Editing an antibody against a Spirosoma winged helix-turn-helix protein

The target is a winged helix-turn-helix domain-containing protein from Spirosoma, possibly just one domain of it: MNASLKQITPSIVCLAATTLILAEGATSSLIVKQYLRNRGYLAYQSEISKWLLTVALQQGWAINDNGMFKVYYFPTLQTLPQ

The starting binder is an antibody Fv, numbered sequentially along each chain: VH: EVKLEESGGGLVQAGGSMKLSCVASGFTFRNSFMNWVRQSPEKGLEWVAEILSKSDGYATHYAESVKGRFSISRDDSRSTVYLQMNNLRAEDTGIYYCTRVSGLGGYKFDYWGQGTSVTVSS VL: DIVLTQSPASLAVSPGQRATISCRPSESVDDDGLYFMNWFQQKPGQPPKLLIYAASKLHSGVPARFTGSGSGTDFSLNIHPMEEDDIAMYFCQQTFSISYTFGGGTKLEIK

This is the structural model for those sequences.
């Protein structure tokens, strides 16, 4: 039943992904999609995948892609003792 | 060095079909999003189609003007993206570029091939 | 579709001076600090080359005399100082929504 579903935006995807990374250490497009669908958003896989890529790159997140899954996480700051 | 090389263009009758290919090298093709963009004097640059990576489910999207007539596909083992064009119209005439979306910075079309020319005669 | 209106259609600039090209989307192409505007340069017989992404970020290998700015429905590309190598067509592109649309182009010439 999609009559009242909210539309996703890049900033909503950014907030959702940030929340999931803070809570779980990492996220994926499938996890973000389910998170948003559970909260009443009309979330399609291709849009989530596109916006997650854009969000990650503009926010400076790290991406690990093993050819089957993309995993998004905050990069570990490599603070050098100097 | 990133390289994209389109082929398969030429002259085709209206209502006909044609398949374009773009062979890629110099990057991890299976992780990239690939796109077709065409250019004509009348309409300028027009995005045509995209296909996402395997890890993103190979999702496809099309411009409204080509939806139902064109099909984008990819073969990661050959580092090749294809554009199957059916029921061609005169307005489909143009130079067809394949282009890559980079994994860095804002969904950017950072490398383009040289283009292949498609002429649809009436 | 989001329509991108570029102005001017043609611009002649003396070497060393500033060239400014405007791109106005029919609706906003940013969202709370996320930007979806790209700029391309195209010389005759060549494919487009990316200059600017995310409205203001310089693509690798592009000279610093190119700057992008703006937000919402008002974006610009600045070239300063103008050089002869910059004679080309320039296009904006939005990637906020499908179809990803391009501006009509601006021809930049030496005055």
């Amino acid at each position: 039943m999609n009559a009242s579903l909210k539309q996703i935006t890049p900033s909503i995807v950014c907030l959702a992904a940030t929340t999931l990374i803070l809570a779980e250490g990492a996220t994926s497009s499938l996890i973000v999609k389910q998170y948003l669908r559970n909260r009443g958003y009309l979330a399609y896989q291709s849009e989530i995948s596109k916006w997650l890529l854009t969000v990650a790159l503009q926010q400076g997140w790290a991406i690990n892609d093993n050819g089957m899954f993309k995993v998004y996480y905050f990069p570990t700051l490599q603070t050098l003792p100097q | 060095e990133v390289k994209l090389e389109e082929s398969g263009g030429g002259l085709v009758q209206a209502g006909g079909s044609m398949k374009l290919s773009c062979v890629a090298s110099g990057f991890t093709f299976r992780n990239s999003f690939m796109n077709w963009v065409r250019q004509s004097p009348e309409k300028g640059l027009e995005w045509v189609a995209e296909i996402l990576s395997k890890s993103d489910g190979y999702a496809t999207h099309y411009a409204e003007s080509v939806k139902g007539r064109f099909s984008i596909s990819r073969d990661d083992s050959r580092s090749t993206v294809y554009l199957q064009m059916n029921n061609l119209r005169a307005e489909d005439t143009g130079i067809y570029y394949c282009t890559r979306v980079s994994g860095l910075g804002g969904y950017k079309f950072d490398y383009w091939g040289q283009g292949t020319s498609v002429t649809v005669s009436s | 579709d989001i329509v991108l209106t570029q102005s001017p259609a043609s611009l002649a600039v003396s070497p060393g001076q500033r060239a400014t090209i405007s791109c106005r989307p029919s609706e906003s192409v940013d969202d709370d600090g996320l930007y979806f505007m790209n700029w391309f340069q195209q010389k005759p017989g060549q494919p487009p080359k990316l200059l600017i992404y995310a409205a203001s970020k310089l693509h690798s290998g592009v000279p610093a005399r190119f700057t992008g700015s703006g937000s919402g429905t008002d974006f610009s590309l600045n070239i300063h100082p103008m050089e002869e190598d910059d004679i080309a067509m320039y296009f904006c592109q939005q990637t906020f929504s499908i179809s990803y649309t391009f501006g009509g182009g601006t021809k930049l010439e030496i005055k």

The site spans the target's helical stretch from Q45 to Q59, a patch around P10, and the strands and loop from I63 to K70. The heavy chain meets the S46 and K70 side, while the light chain covers P10, W51, T54 and Q58. All structures and outcomes here are model predictions, and experiments might show something different.

Does heavy-chain S53R + light-chain F36W raise affinity, lower it or leave it alone? Predicted affinity falls sharply. In CDR-H2, S53 hydrogen-bonds to target K70, and in CDR-L1, F36 rests against target P10, W51 and T54. The variant cannot be placed reliably. Arginine may repel the lysine and tryptophan may crowd its neighbours, but the two effects cannot be separated.

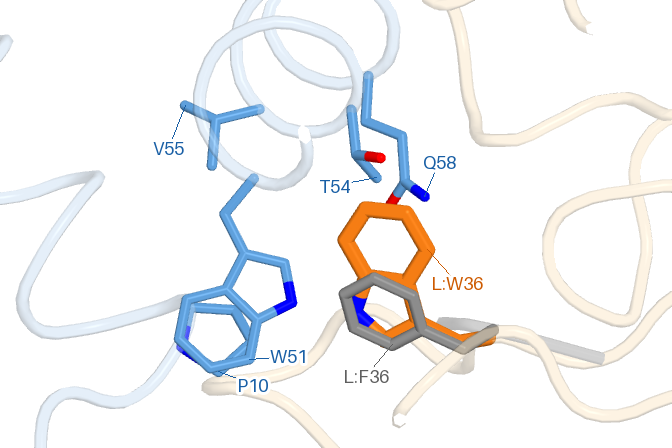
Light-chain F36W laid onto the earlier pose near target P10, W51 and T54, with the old side chain gray, the new one orange and target residues blue. Throughout, dashed lines are the polar contacts of just the one model drawn; some don't hold up in repeat predictions, and the text doesn't count them.

Is the heavy-chain S55Y version a better binder than the running best? No, it is predicted to be far poorer. This CDR-H2 serine hydrogen-bonds to target D65 and K70 and lies against M68 and F69. Tyrosine leaves the binding pose uncertain, perhaps because its hydroxyl, at the end of a large ring, cannot make the same pair of bonds.

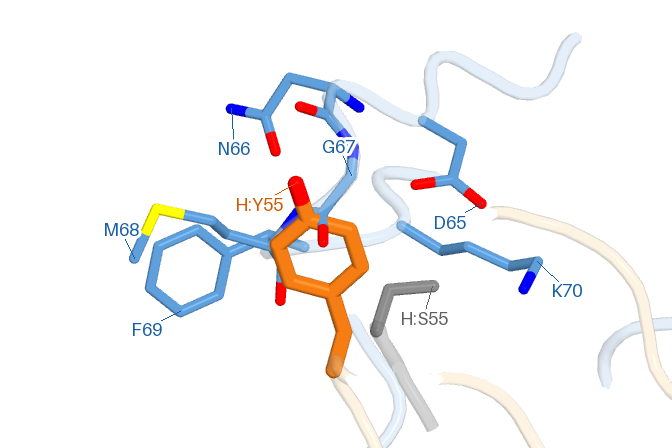
Heavy-chain S55Y laid onto the earlier pose beside target D65, M68, F69 and K70.

Would heavy-chain S55L + G105D make the complex more or less stable? Much less stable, the model predicts, with no dependable pose. Leucine cannot replace the serine's hydrogen bonds to target D65 and K70. G105, in CDR-H3, only grazes target L57, so the lost bonds are the more obvious suspect, though this round cannot assign blame.

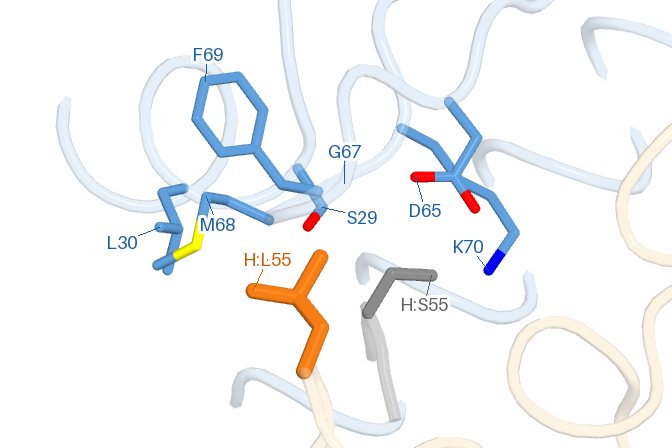
Heavy-chain S55L beside target D65, M68, F69 and K70.

How does heavy-chain D56Y compare with the running best? It probably underperforms by a wide margin. D56, also in CDR-H2, forms a salt bridge with target K70 and a hydrogen bond with S49. Tyrosine removes the charge and adds bulk, and the model no longer settles on a pose, which suggests that the acid is an important anchor.

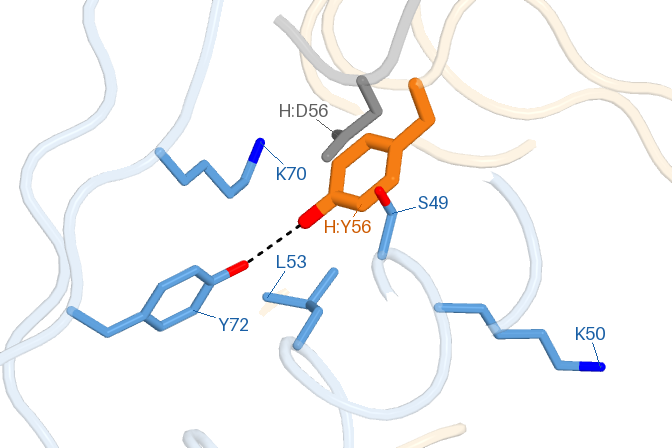
Heavy-chain D56Y near target S49, K50 and K70.

Would you expect heavy-chain G105R + light-chain S97D to help the binder engage the target? No, the pair is predicted to hinder it. G105 only skims target L57, and S97 in CDR-L3 hardly reaches target K50. An aspartate near that lysine sounds attractive, but there is no trustworthy pose to show a salt bridge, and such faint original contacts do not explain the loss.

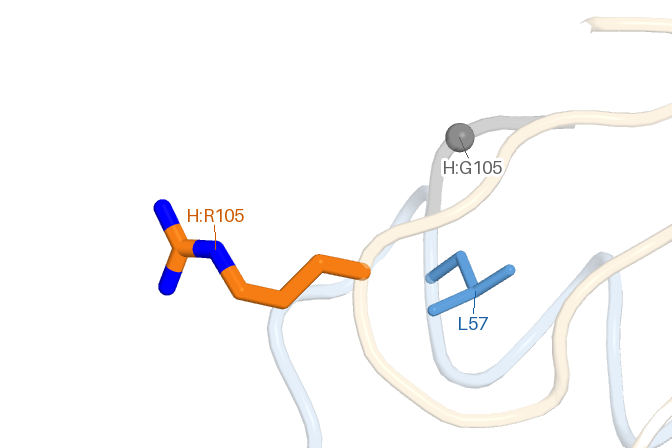
Heavy-chain G105R laid onto the earlier pose near target L57.

How does heavy-chain G105E alone alter recognition of the target? Predicted recognition worsens, and the binder's placement becomes uncertain. The glycine has almost no contact with target L57 to lose. A long side chain may be awkward at this point in the loop, which would also fit the arginine result.

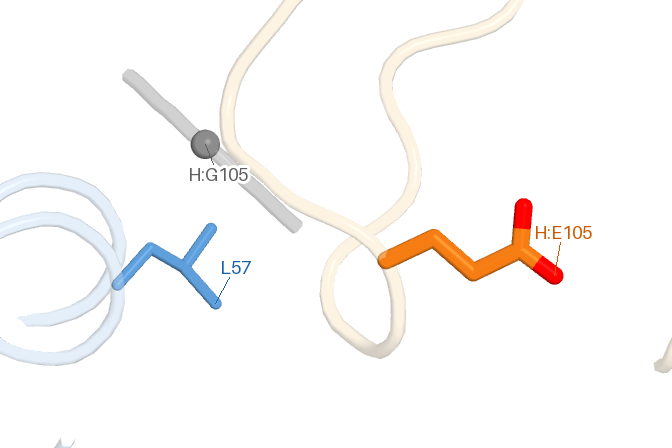
Heavy-chain G105E laid onto the earlier pose near target L57.

Is heavy-chain N31Y + light-chain K57N affinity-enhancing, affinity-reducing or neutral? Strongly affinity-reducing, by prediction. N31 in CDR-H1 sits against target D65, while K57 in CDR-L2 just brushes target Q58. The variant has no reliable pose. The ring may be too bulky beside D65, but either edit could be responsible.

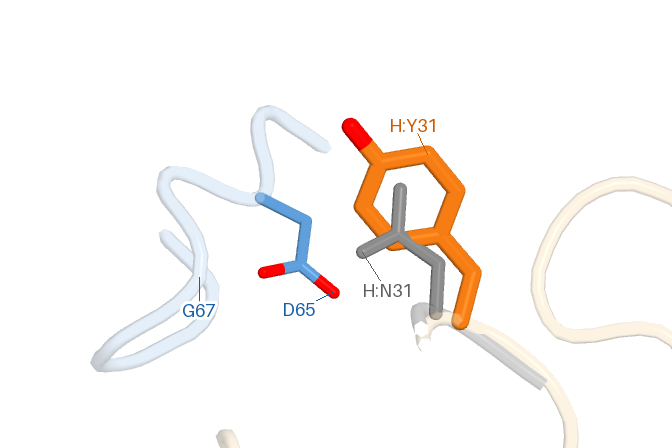
Heavy-chain N31Y near target D65 and G67.

Does heavy-chain N31D make a better binder than the running best? No, the two are predicted to be on par, and the edit is not kept. Aspartate is nearly the same shape as asparagine and still lies against target D65. That brings two negative charges close together with no evident net cost, so shape may matter more than charge here.

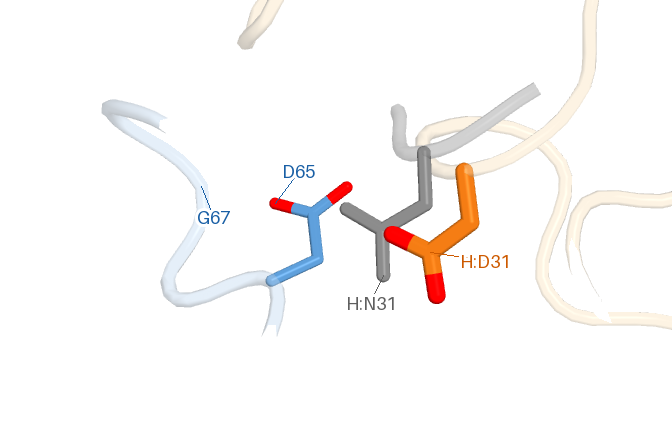
Heavy-chain N31D near target D65 and G67.

With heavy-chain N31K, would the complex be more or less stable? It is predicted to be less stable. Lysine could in principle pair with target D65, but the asparagine's contact gives way to an unresolved pose. Together, the three substitutions suggest that position 31 prefers a compact side chain.

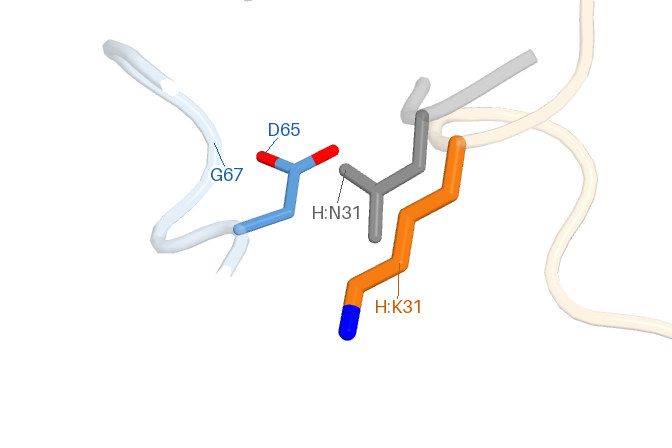
Heavy-chain N31K near target D65 and G67.

How does heavy-chain G105T + light-chain F36M measure up against the running best? It probably falls far short, and its pose is unclear. Threonine adds a branched side chain where glycine scarcely meets target L57. Methionine stays hydrophobic but gives up the flat ring lying against target P10, W51 and T54. That ring may matter, though neither edit is tested alone.

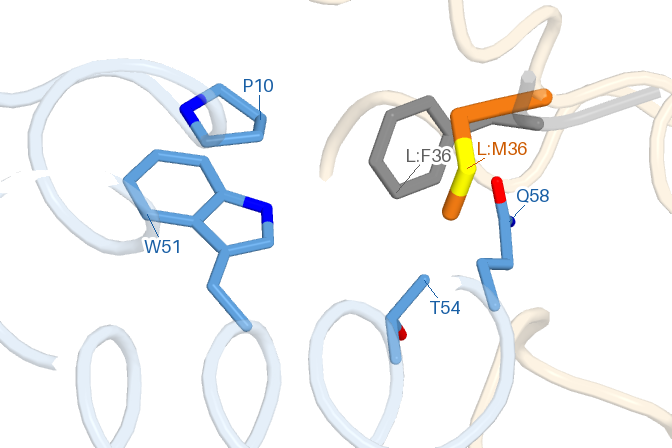
Light-chain F36M laid onto the earlier pose near target P10, W51 and T54.

Should light-chain L34D help engagement? No, it is expected to hinder it badly. This CDR-L1 leucine nestles against target P10 and Q58, and with aspartate the model finds no convincing arrangement. The likely reason is that a charge, which is costly to strip of water, replaces a greasy contact.

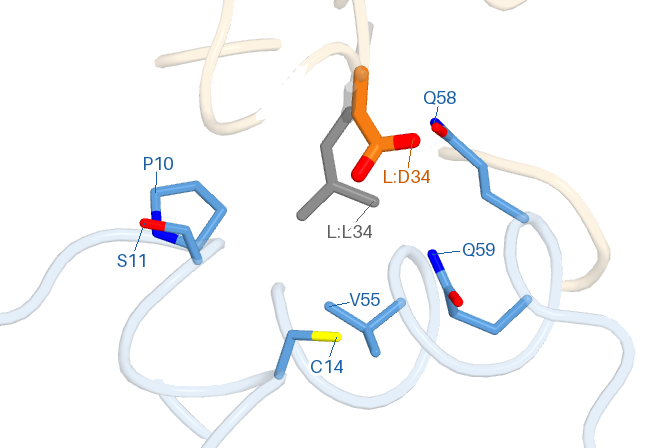
Light-chain L34D laid onto the earlier pose near target P10, V55 and Q58.

What does heavy-chain S55D + G105D do to recognition? Predicted recognition improves greatly, and this becomes the running best. D55 gives up the serine's contacts with target D65 and M68 but stays against F69, forms a salt bridge with K70 and hydrogen-bonds to that lysine's backbone. D105, like the glycine, only grazes target L57.

Elsewhere, heavy-chain R30 gains a salt bridge with target D65, and heavy-chain N31 gains hydrogen bonds to D65 and, through its backbone, K70. Light-chain Y100 loses contact with target K50. Since G105D also accompanied S55L, aspartate clearly fares better than leucine at position 55, plausibly by pairing with K70. What G105D itself contributes remains unknown.

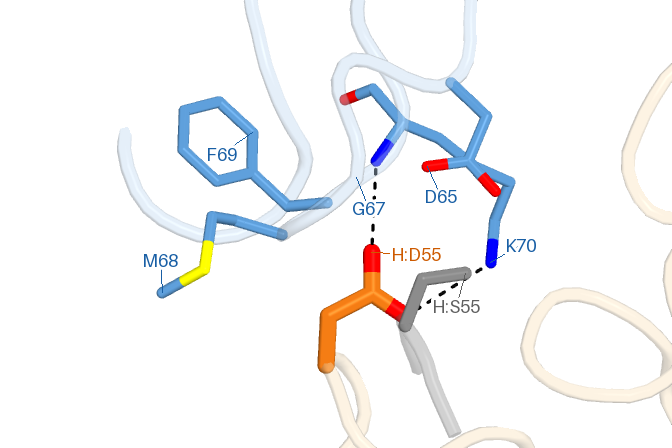
Heavy-chain S55D beside target D65, F69 and K70.

Does heavy-chain L104N enhance affinity, reduce it or leave it unchanged? It reduces predicted affinity. In the running best, this CDR-H3 leucine leans on target I63 and N64, whereas asparagine makes only glancing contact with I63 and D65. The polar side chain probably gives up useful hydrophobic contact without earning a hydrogen bond in return.

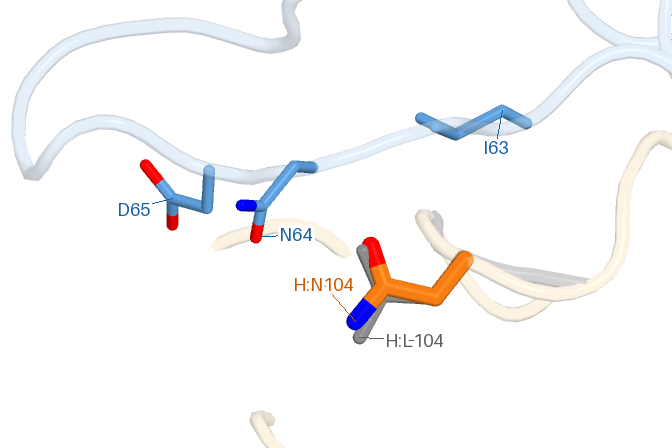
Heavy-chain L104N near target I63, N64 and D65.

Is heavy-chain K108P + light-chain Y53W a better binder than the running best? Yes, it is predicted to be, and both edits carry forward. P108 in CDR-H3 keeps the lysine's contact with target L57. W53, a framework residue, touches L57 as the tyrosine did and also reaches Q58.

Heavy-chain Y107 shifts from target K50 and L53 to L57, and heavy-chain L104 picks up D65 and K70, while heavy-chain N31 loses its backbone bond to K70. Uncharged rings gathered around a leucine make chemical sense, and proline may stiffen the loop, but the credit belongs to the pair.

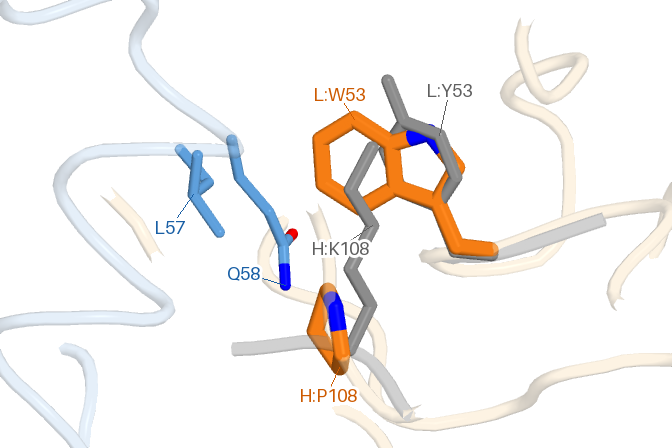
Light-chain Y53W and heavy-chain K108P beside target L57 and Q58.

If heavy-chain F33M + D55Y went in, would the complex be more or less stable? Far less stable, according to the model. In CDR-H1, M33 keeps the phenylalanine's contacts with target K50 and L53 but loses S49. Y55 hydrogen-bonds to target D65 and spreads over G67, M68 and F69, giving up the salt bridge and backbone bond to K70.

Heavy-chain N31 and S53 also lose their hold on target K70, and heavy-chain E50 loses packing against target K50. The weakened grip on K70 is a plausible cause and fits the earlier tyrosine result, though F33M may share the blame.

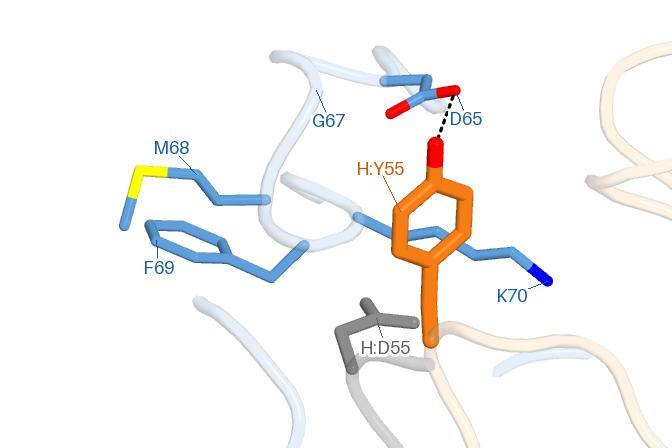
Heavy-chain D55Y beside target D65, G67, M68, F69 and K70.

How does light-chain T95N fare against the running best? It probably outperforms it, and the edit is kept. The CDR-L3 threonine has no consistent contact with the target, and asparagine only brushes T54. Meanwhile, heavy-chain L104 loses its packing against target I63, D65 and K70. These contacts do not explain the gain.

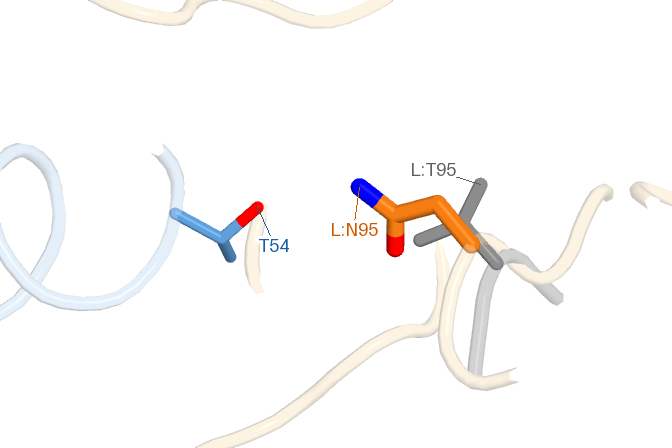
Light-chain T95N near target T54.

The overall best design carries heavy-chain S55D + G105D + K108P and light-chain Y53W + T95N. It is predicted to bind far better than the start, with a confidently modelled interface: VH: EVKLEESGGGLVQAGGSMKLSCVASGFTFRNSFMNWVRQSPEKGLEWVAEILSKDDGYATHYAESVKGRFSISRDDSRSTVYLQMNNLRAEDTGIYYCTRVSGLDGYPFDYWGQGTSVTVSS VL: DIVLTQSPASLAVSPGQRATISCRPSESVDDDGLYFMNWFQQKPGQPPKLLIWAASKLHSGVPARFTGSGSGTDFSLNIHPMEEDDIAMYFCQQNFSISYTFGGGTKLEIK

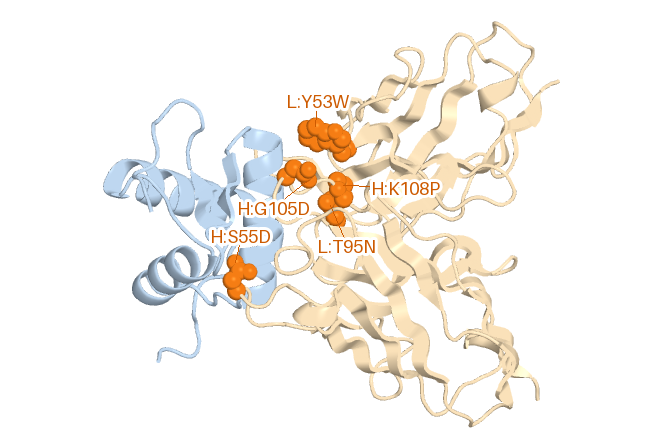
The whole final complex, with the target pale blue, the binder pale orange and side chains that differ from the start as orange spheres.

So what does this target want? Around target K70, the predictions favor short acidic and polar side chains: heavy-chain D55 and D56 for salt bridges and S53 for a hydrogen bond. Target D65 is met by heavy-chain R30 and a compact residue at 31, and target K50 by heavy-chain E50 and F33.

Around target P10, W51 and T54, they favor keeping the hydrophobic light-chain L34, F36 and F96, with light-chain D31 bonding to target T9 and S11. Target L57 appears to suit rings, here heavy-chain Y107 and P108 and light-chain W53. Asparagine is favored at light-chain 95, for reasons that remain unclear.

The predictions argue against tyrosine at heavy-chain 55 or 56, long side chains at heavy-chain 31 or 105, aspartate at light-chain 34 and asparagine at heavy-chain 104. Replacing light-chain F36 or heavy-chain F33 or S53 also looks risky, although those edits are only seen in pairs.